A binder for this helix-turn-helix domain-containing protein from Actinomycetes faced a mixed chemical problem. Its helices, strands and loops placed aromatic and aliphatic groups among charges of both signs, so covering the nonpolar surface also meant accommodating the ions beside it. No binding was measured for this account; every structure and effect was predicted.

Target sequence: MSEAADRNPRVRLTSSSETGRAALATTDAAYYIGLAPATLKKWRVTGDGPPYVKIGTRIVYLVEDLHAWLLAHRIK

Starting antibody Fv, numbered sequentially along each chain: VH: QVQLQHSGGGLEQPGGSLRISCAASGFTVSSSKMSWVRQAPGKGLQWVSTIIIAIDMIHYADSVRGRFTVSRDTSKNMVYLQMNSLRVEDTALYYCVKHEFDDSFWGQGTLVTVSS VL: DIQMTQSPATLSVSPGETVTLSCRASQSVDDDVAWYRHKAGQAPMILVSGEFIRASGAPARFSGSGYGTEFTLTITSLQSEDFAVYYCLQYYTPEPTFGQGTKVEVK

Co-folded model of the target and the binder:
Amino acid sequence: MSEAADRNPRVRLTSSSETGRAALATTDAAYYIGLAPATLKKWRVTGDGPPYVKIGTRIVYLVEDLHAWLLAHRIK
Amino acid sequence: QVQLQHSGGGLEQPGGSLRISCAASGFTVSSSKMSWVRQAPGKGLQWVSTIIIAIDMIHYADSVRGRFTVSRDTSKNMVYLQMNSLRVEDTALYYCVKHEFDDSFWGQGTLVTVSS
Amino acid sequence: DIQMTQSPATLSVSPGETVTLSCRASQSVDDDVAWYRHKAGQAPMILVSGEFIRASGAPARFSGSGYGTEFTLTITSLQSEDFAVYYCLQYYTPEPTFGQGTKVEVK
């Protein structure tokens, strides 16, 4: 069975190192998935949102994790 | 060392077009968040547009939407601002900005003058 | 659009003083506010960003605070290079907006 539904034409992929590890700060991650930044911030506290990476005091969201999280929450 | 080199500024008439360019060195634009910010004579800073190149996410200020287009050439490590339907109020010093988490890096700007 | 309103418009002070600059947002922007110093003839320089993290090139005398709609930048022991125009910027929304600026000038 083809995984064509997993490929998102809105997201342009570049080199594997840049695309596979593209990382967004909270406000940009929220815009990317159509939510307010406050929602992602609240979800980090409650544990309900997409996975994130903490590097020192910085929080980043990996683009592939955001996409996977959206697919996991699709309602038919 | 991050460097941003501007080119393409100049004088245009209202209704004209101009493209300004930002050549980046010390980093790759393809993995970066880049903005255009301008300052009209005697005025404060005004955000114009932002592009996150890796995900092709682009936003424009209301005052330029539909008239200005941000684009890039990743093979030349360049970002562009195409300015169409120019107005006198677009007269400003235009800065190219690279954003990084807690830092930003600014070019020295290029002057765009729109007058009849 | 979220309007950012800075006060005062102009501040006349002596070197060595401690000053506080204010910025008010027309609606909540959490702590997604950055502060810039703009010296005449130079590009703007970021000083402090969200969660009030100081930029790597910003002197330790700069600190920010605030949440929601009210924000401050504090400059302790003003130096000669600190006489400049200061801008706050909200980046909570997809269309970031600058305040109109506060000019800090020598008394």
């Amino acid at each position: 069975m083809s995984e064509a539904a997993d490929r998102n034409p809105r997201v342009r992929l570049t080199s594997s190192s840049e695309t596979g590890r593209a990382a967004l700060a909270t406000t940009d991650a929220a815009y990317y998935i159509g939510l307010a930044p406050a929602t992602l911030k609240k979800w980090r506290v409650t544990g309900d949102g997409p996975p994130y990476v903490k590097i020192g005091t910085r929080i980043v969201y990996l683009v592939e994790d955001l996409h996977a999280w959206l697919l996991a929450h699709r309602i038919k | 060392q991050v460097q941003l080199q501007h080119s393409g500024g100049g004088l245009e008439q209202p209704g004209g077009s101009l493209r300004i360019s930002c050549a980046a060195s010390g980093f790759t634009v393809s993995s970066s968040k880049m903005s255009w910010v301008r300052q009209a004579p005697g005025k404060g800073l005004q955000w114009v547009s932002t592009i996150i190149i890796a995900i092709d996410m682009i936003h424009y200020a209301d005052s330029v939407r539909g008239r200005f287009t941000v684009s890039r050439d990743t093979s030349k490590n360049m970002v562009y601002l195409q300015m169409n339907s120019l107005r006198v109020e677009d007269t400003a010093l235009y800065y190219c900005v690279k954003h990084e988490f807690d830092d930003s890096f600014w070019g020295q700007g290029t002057l765009v003058t729109v007058s009849s | 659009d979220i309007q950012m309103t800075q006060s005062p418009a102009t501040l006349s002070v002596s070197p060595g003083e401690t000053v506080t600059l204010s910025c008010r947002a027309s609606q909540s922007v959490d702590d997604d506010v950055a502060w810039y110093r703009h010296k005449a003839g130079q590009a703007p320089m970021i000083l402090v960003s969200g969660e009030f993290i100081r930029a790597s090139g910003a002197p330790a005398r700069f600190s920010g605070s605030g949440y929601g709609t009210e924000f401050t930048l504090t400059i302790t022991s003003l130096q000669s290079e600190d006489f400049a125009v200061y801008y706050c910027l909200q980046y909570y929304t997809p269309e970031p907006t600058f305040g109109q600026g506060t000019k800090v000038e020598v008394k």

Initially, heavy I52, I55 and M57 covered a patch formed by target L24, D28, Y32 and V63, and heavy K33 paired with target D28. Heavy F101 and D102 met target R58. Light Y92 and P94 lay against target P37 and Y31 respectively, while light D30 and D32 paired with target K41. Each mutant was built from, and compared with, the best design so far, called the parent sequence.

Adding heavy I52T, heavy M57I and light Y92V was predicted to make binding far weaker. No reliable complex emerged. All three original side chains had rested on the target, so lost packing was a plausible cause, though no single change could be blamed.

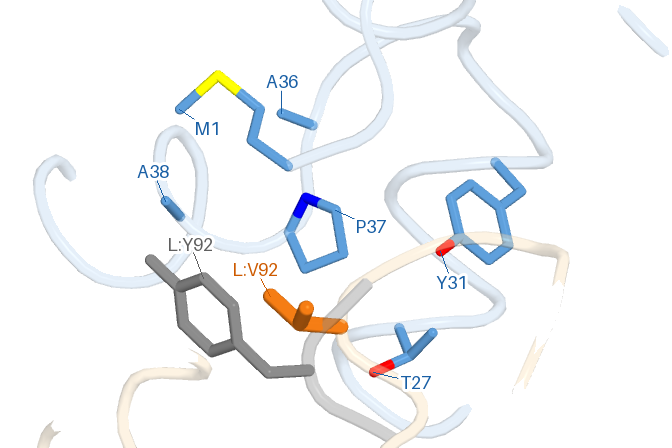
Light Y92V near target Y31, P37 and A38, with the old side chain gray, the new one orange and target residues blue. Throughout, dashed lines are the polar contacts of just the one model drawn; the text counts only contacts that most of the models share.

Following heavy D102E and light Y91K, the target was expected to be bound better, and this mutant became the parent sequence. In a shifted pose, the longer glutamate preserved the CDR-H3 salt bridge to target R58, while the lysine, like the tyrosine, only grazed target T27. These contacts did not reveal which change helped.

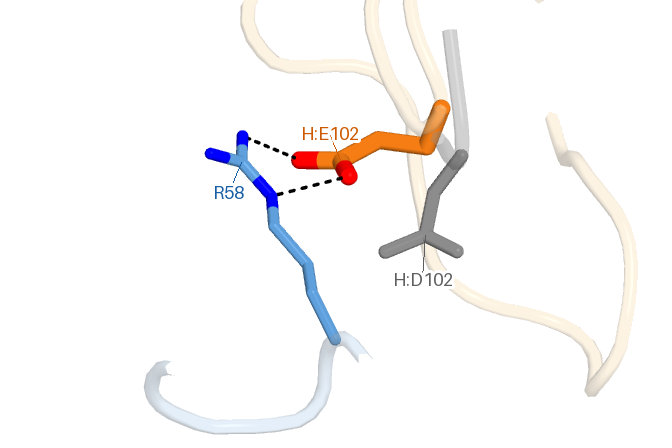
Heavy D102E beside target R58.

When it came to heavy D56R with light P94L, modelled binding got much worse. Neither residue at heavy 56 held a steady contact, and leucine still lay against target Y31. The pose moved, however, and heavy M57 left target D28. Charge reversal or the loss of proline's rigidity may have been responsible.

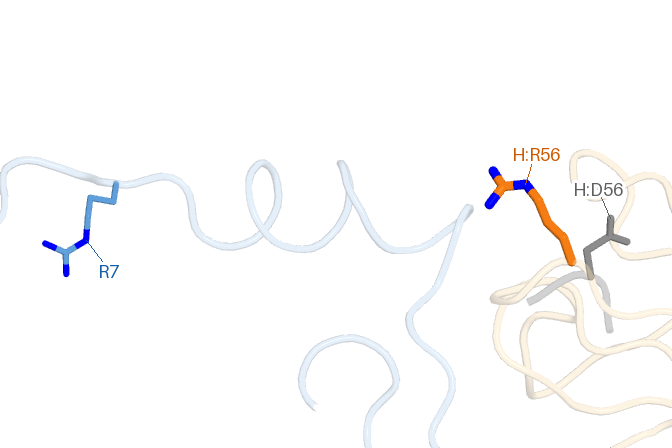
Heavy D56R with target R7.

For light I53F with light Y92R, the prediction was greatly reduced binding. The phenylalanine merely brushed target T57 and R58. Arginine kept the packing on target P37 and made a backbone hydrogen bond to target Y31, but lacked the tyrosine's bond to the target A38 backbone. Light D30 also lost its salt bridge to target K41.

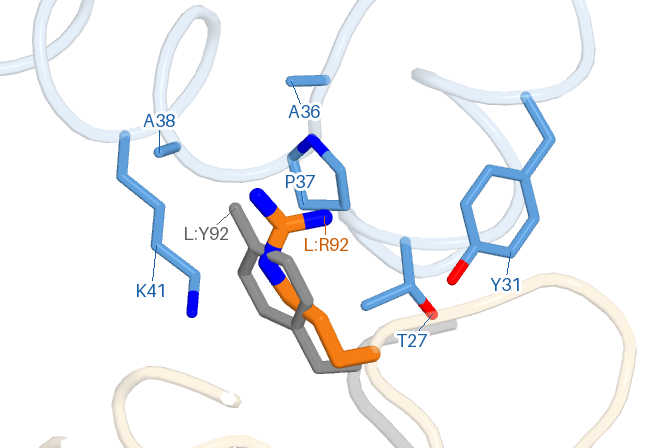
Light Y92R near target Y31, P37, A38 and K41.

Introducing heavy M57P and light I53T lowered predicted binding sharply, leaving no dependable pose. The methionine had lain against target D28, whereas the isoleucine had scarcely reached target T57. Proline might have distorted CDR-H2, but its effect was not isolated.

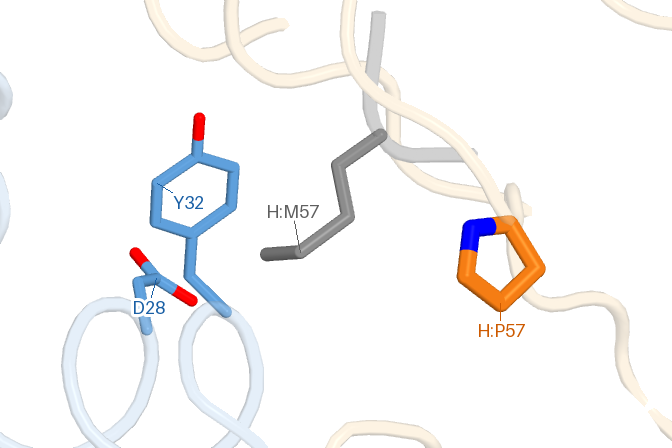
Heavy M57P, laid onto the earlier design's pose, with target D28 and Y32.

Light Y92K alone probably impaired binding, according to the model. Lysine made a backbone hydrogen bond to target Y31 but gave up both the packing on target P37 and the bond to target A38. New salt bridges elsewhere accompanied the loss of that between light D30 and target K41. A flexible cation seemed a poor substitute for a ring that could cover proline.

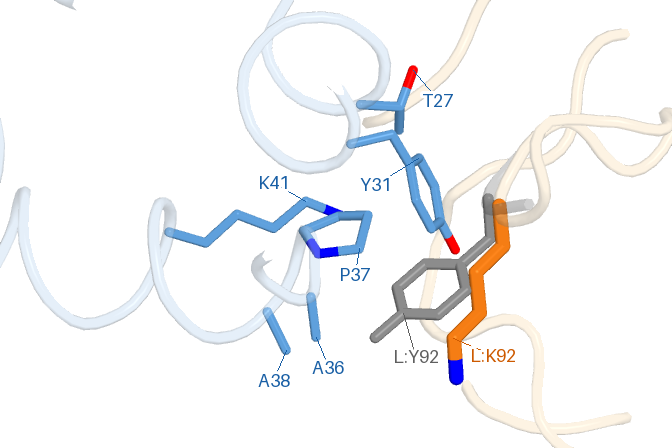
Light Y92K near target Y31, P37, A38 and K41.

Adding light T93Y was expected to make binding tighter, and it was carried into the parent sequence. Like threonine, the tyrosine only skimmed target Y31, but the pose adjusted and neighboring light Y92 gained packing on target A38. The benefit may therefore have been indirect, arising from how CDR-L3 was seated.

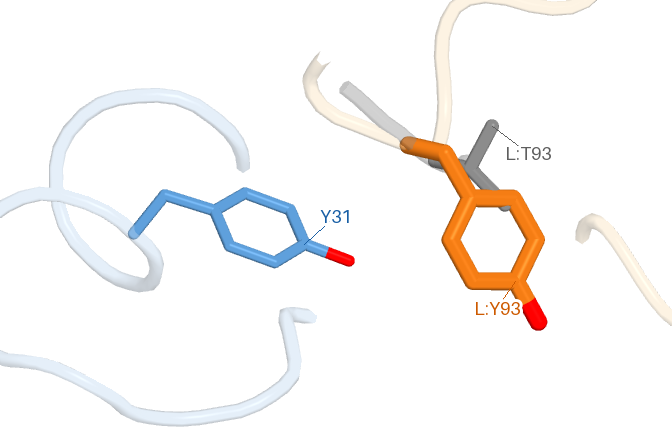
Light T93Y beside target Y31.

Following light D31S, the target was predicted to be bound about as well as by the parent sequence, which was retained. Both side chains made only glancing contact with target K41. Light E51 gained a salt bridge to that lysine, perhaps offsetting the removed charge.

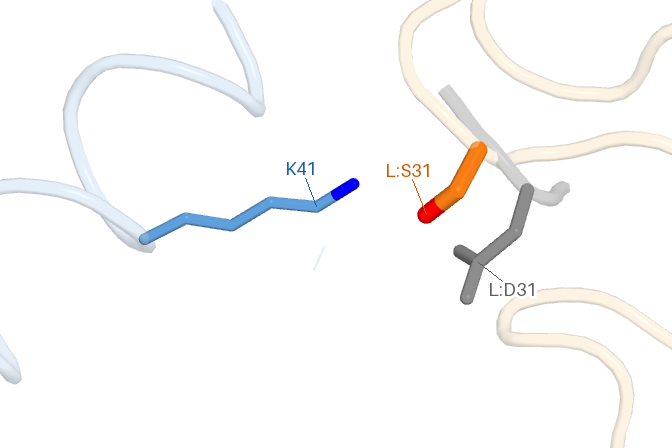
Light D31S beside target K41.

With heavy F101E, computed binding got worse. The CDR-H3 phenylalanine had packed against target R10, R58 and V60; glutamate hardly reached target A25 and R58. Despite the nearby arginines it formed no salt bridge, suggesting that this position needed nonpolar surface more than complementary charge.

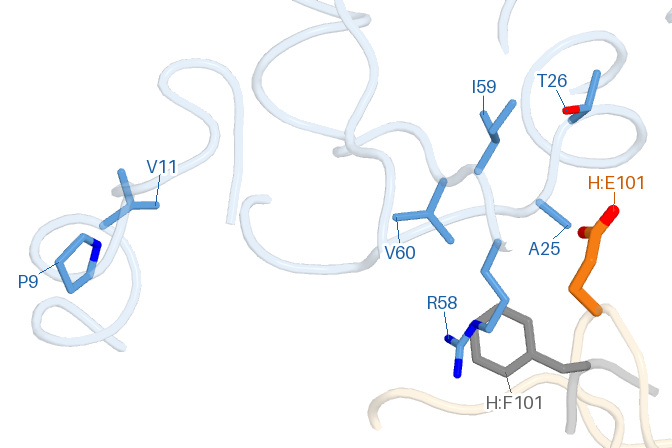
Heavy F101E among target A25, R58 and V60.

For heavy S31Y with light E51L, the forecast was essentially unchanged binding, and neither was kept. Tyrosine reached target E18 where serine had held no steady contact, and leucine remained at the fringe of target T57. Light Y92 lost its packing on target A38, possibly cancelling any gain.

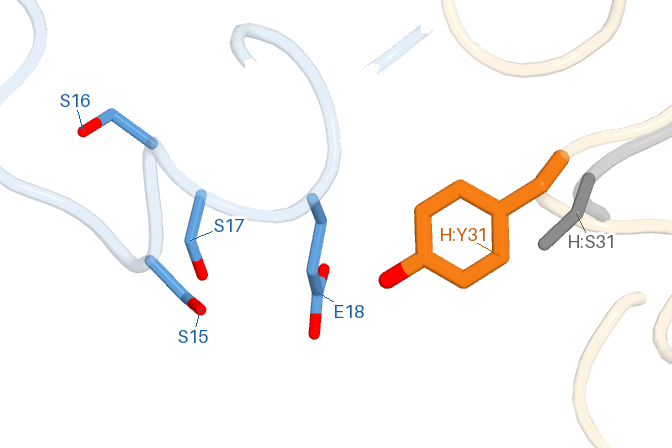
Heavy S31Y near target S15 and E18.

Introducing heavy I55V, heavy S104E and light E51A raised predicted binding, and all three entered the parent sequence. The smaller valine kept target Y32 and V63 but released target L24. Heavy 104 had no steady contact before or after, and light 51 lost its faint touch on target T57. The pose shifted, but these contacts did not explain the improvement.

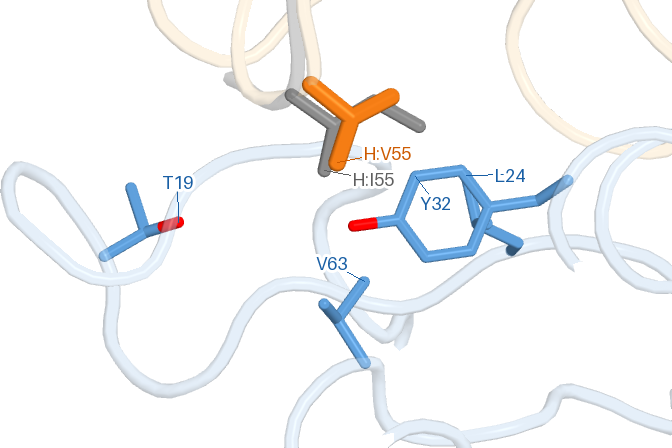
Heavy I55V among target L24, Y32 and V63.

Heavy T28N probably made no difference to modelled binding and was not adopted. Neither threonine nor asparagine engaged the target steadily from this CDR-H1 position.

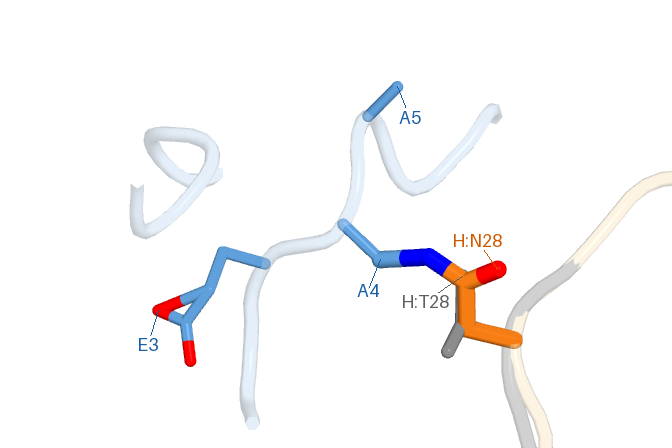
Heavy T28N near target E3, A4 and A5, with the old binder laid onto the new pose.

Adding heavy F27R, light D30W and light Y92F was computed to make binding much weaker. Heavy 27 stayed out of steady contact. Tryptophan packed on target A38, K41 and K42 but forfeited the salt bridge to target K41. Phenylalanine retained the tyrosine's packing yet, lacking a hydroxyl, lost the hydrogen bond to target A38. Extra nonpolar contact apparently did not repay the polar losses, although the three changes were not separated.

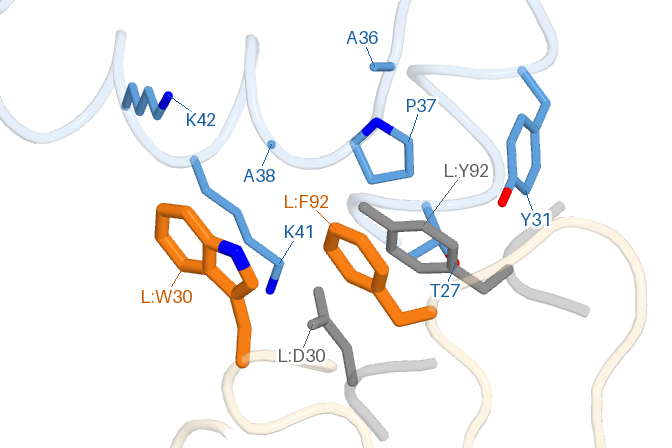
Light Y92F and light D30W near target P37, A38, K41 and K42.

Following heavy G26Y, heavy I52W and light D31W, the target was expected to be bound far worse, and no convincing complex was obtained. The glycine had made no steady contact, but the isoleucine had fitted against target L24 and D28, and light D31 had by then paired with target K41. Crowding or the lost charge could have contributed.

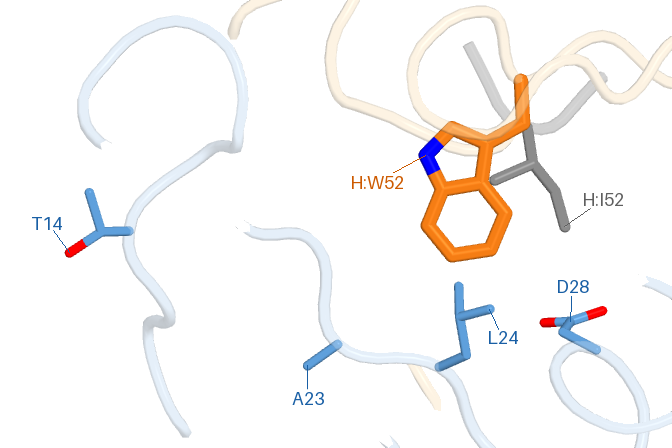
Heavy I52W beside target L24 and D28.

As for light Y92E with light Y93N, predicted binding deteriorated greatly. Glutamate formed a salt bridge to target K41 but surrendered the tyrosine's packing and hydrogen bonds, while asparagine remained marginal at target Y31. Light D31 lost its own bridge to that lysine, so one ion pair had merely replaced another.

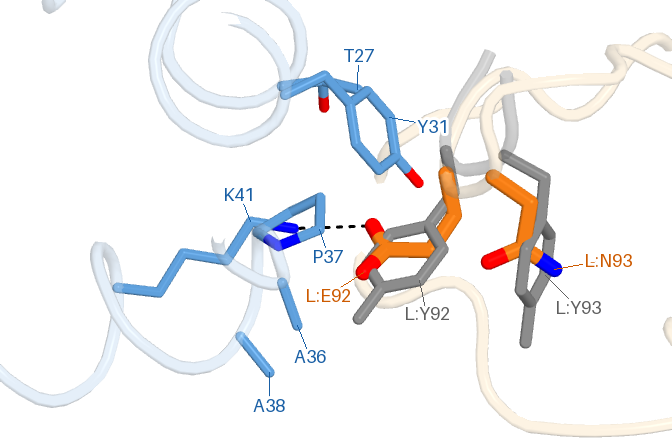
Light Y92E and light Y93N near target Y31, P37, A38 and K41.

For heavy S30Y, light D32E and light Y93E, the prediction was reduced binding. The new tyrosine just brushed target G20. Light E32 kept the bridge to target K41 and added packing on target T27, while light E93 still only grazed target Y31. Light Y92 lost the packing on target A38 that had arrived with light Y93, consistent with a supporting role for that ring.

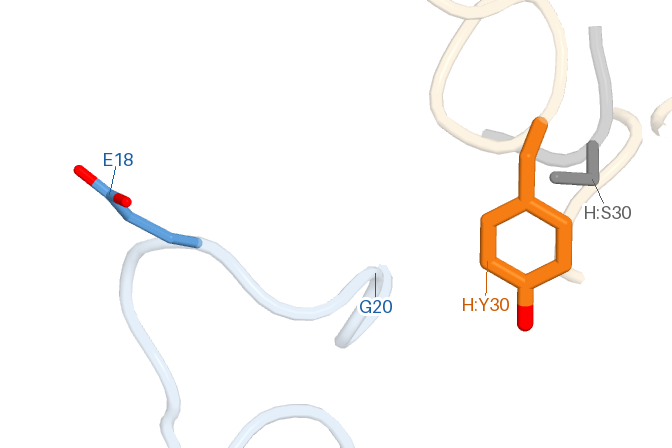
Heavy S30Y near target E18 and G20.

The best design therefore carried heavy I55V, D102E and S104E with light E51A, Y91K and T93Y. It had a confidently modelled interface and was predicted to bind far better than the starting antibody.

Final sequence: VH: QVQLQHSGGGLEQPGGSLRISCAASGFTVSSSKMSWVRQAPGKGLQWVSTIIIAVDMIHYADSVRGRFTVSRDTSKNMVYLQMNSLRVEDTALYYCVKHEFEDEFWGQGTLVTVSS VL: DIQMTQSPATLSVSPGETVTLSCRASQSVDDDVAWYRHKAGQAPMILVSGAFIRASGAPARFSGSGYGTEFTLTITSLQSEDFAVYYCLQKYYPEPTFGQGTKVEVK

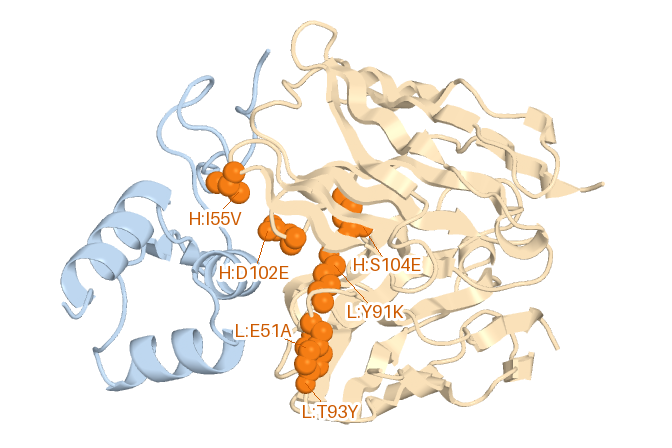
The whole final complex, with the target pale blue, the binder pale orange and side chains differing from the start as orange spheres.

The predictions favored aromatic rings at heavy 101, against target R58 and V60, and at light 92, where tyrosine covered target P37 and A38 and added hydrogen bonding. A second tyrosine at light 93 helped with little direct contact. The best design kept moderately sized nonpolar side chains at heavy 52, 55 and 57 over the target L24 and Y32 patch, and proline at light 94 against target Y31. Its charges were complementary: heavy K33 for target D28, heavy E102 for target R58, and aspartates at light 30 to 32 for target K41, of which light D31 had appeared dispensable in an earlier parent sequence.

The clearest thing to avoid was replacing heavy F101 or light Y92 with a charged residue. Altering heavy I52, heavy M57 or light P94, or putting tryptophan among the light-chain aspartates, also accompanied large predicted losses, though only in combination with other changes.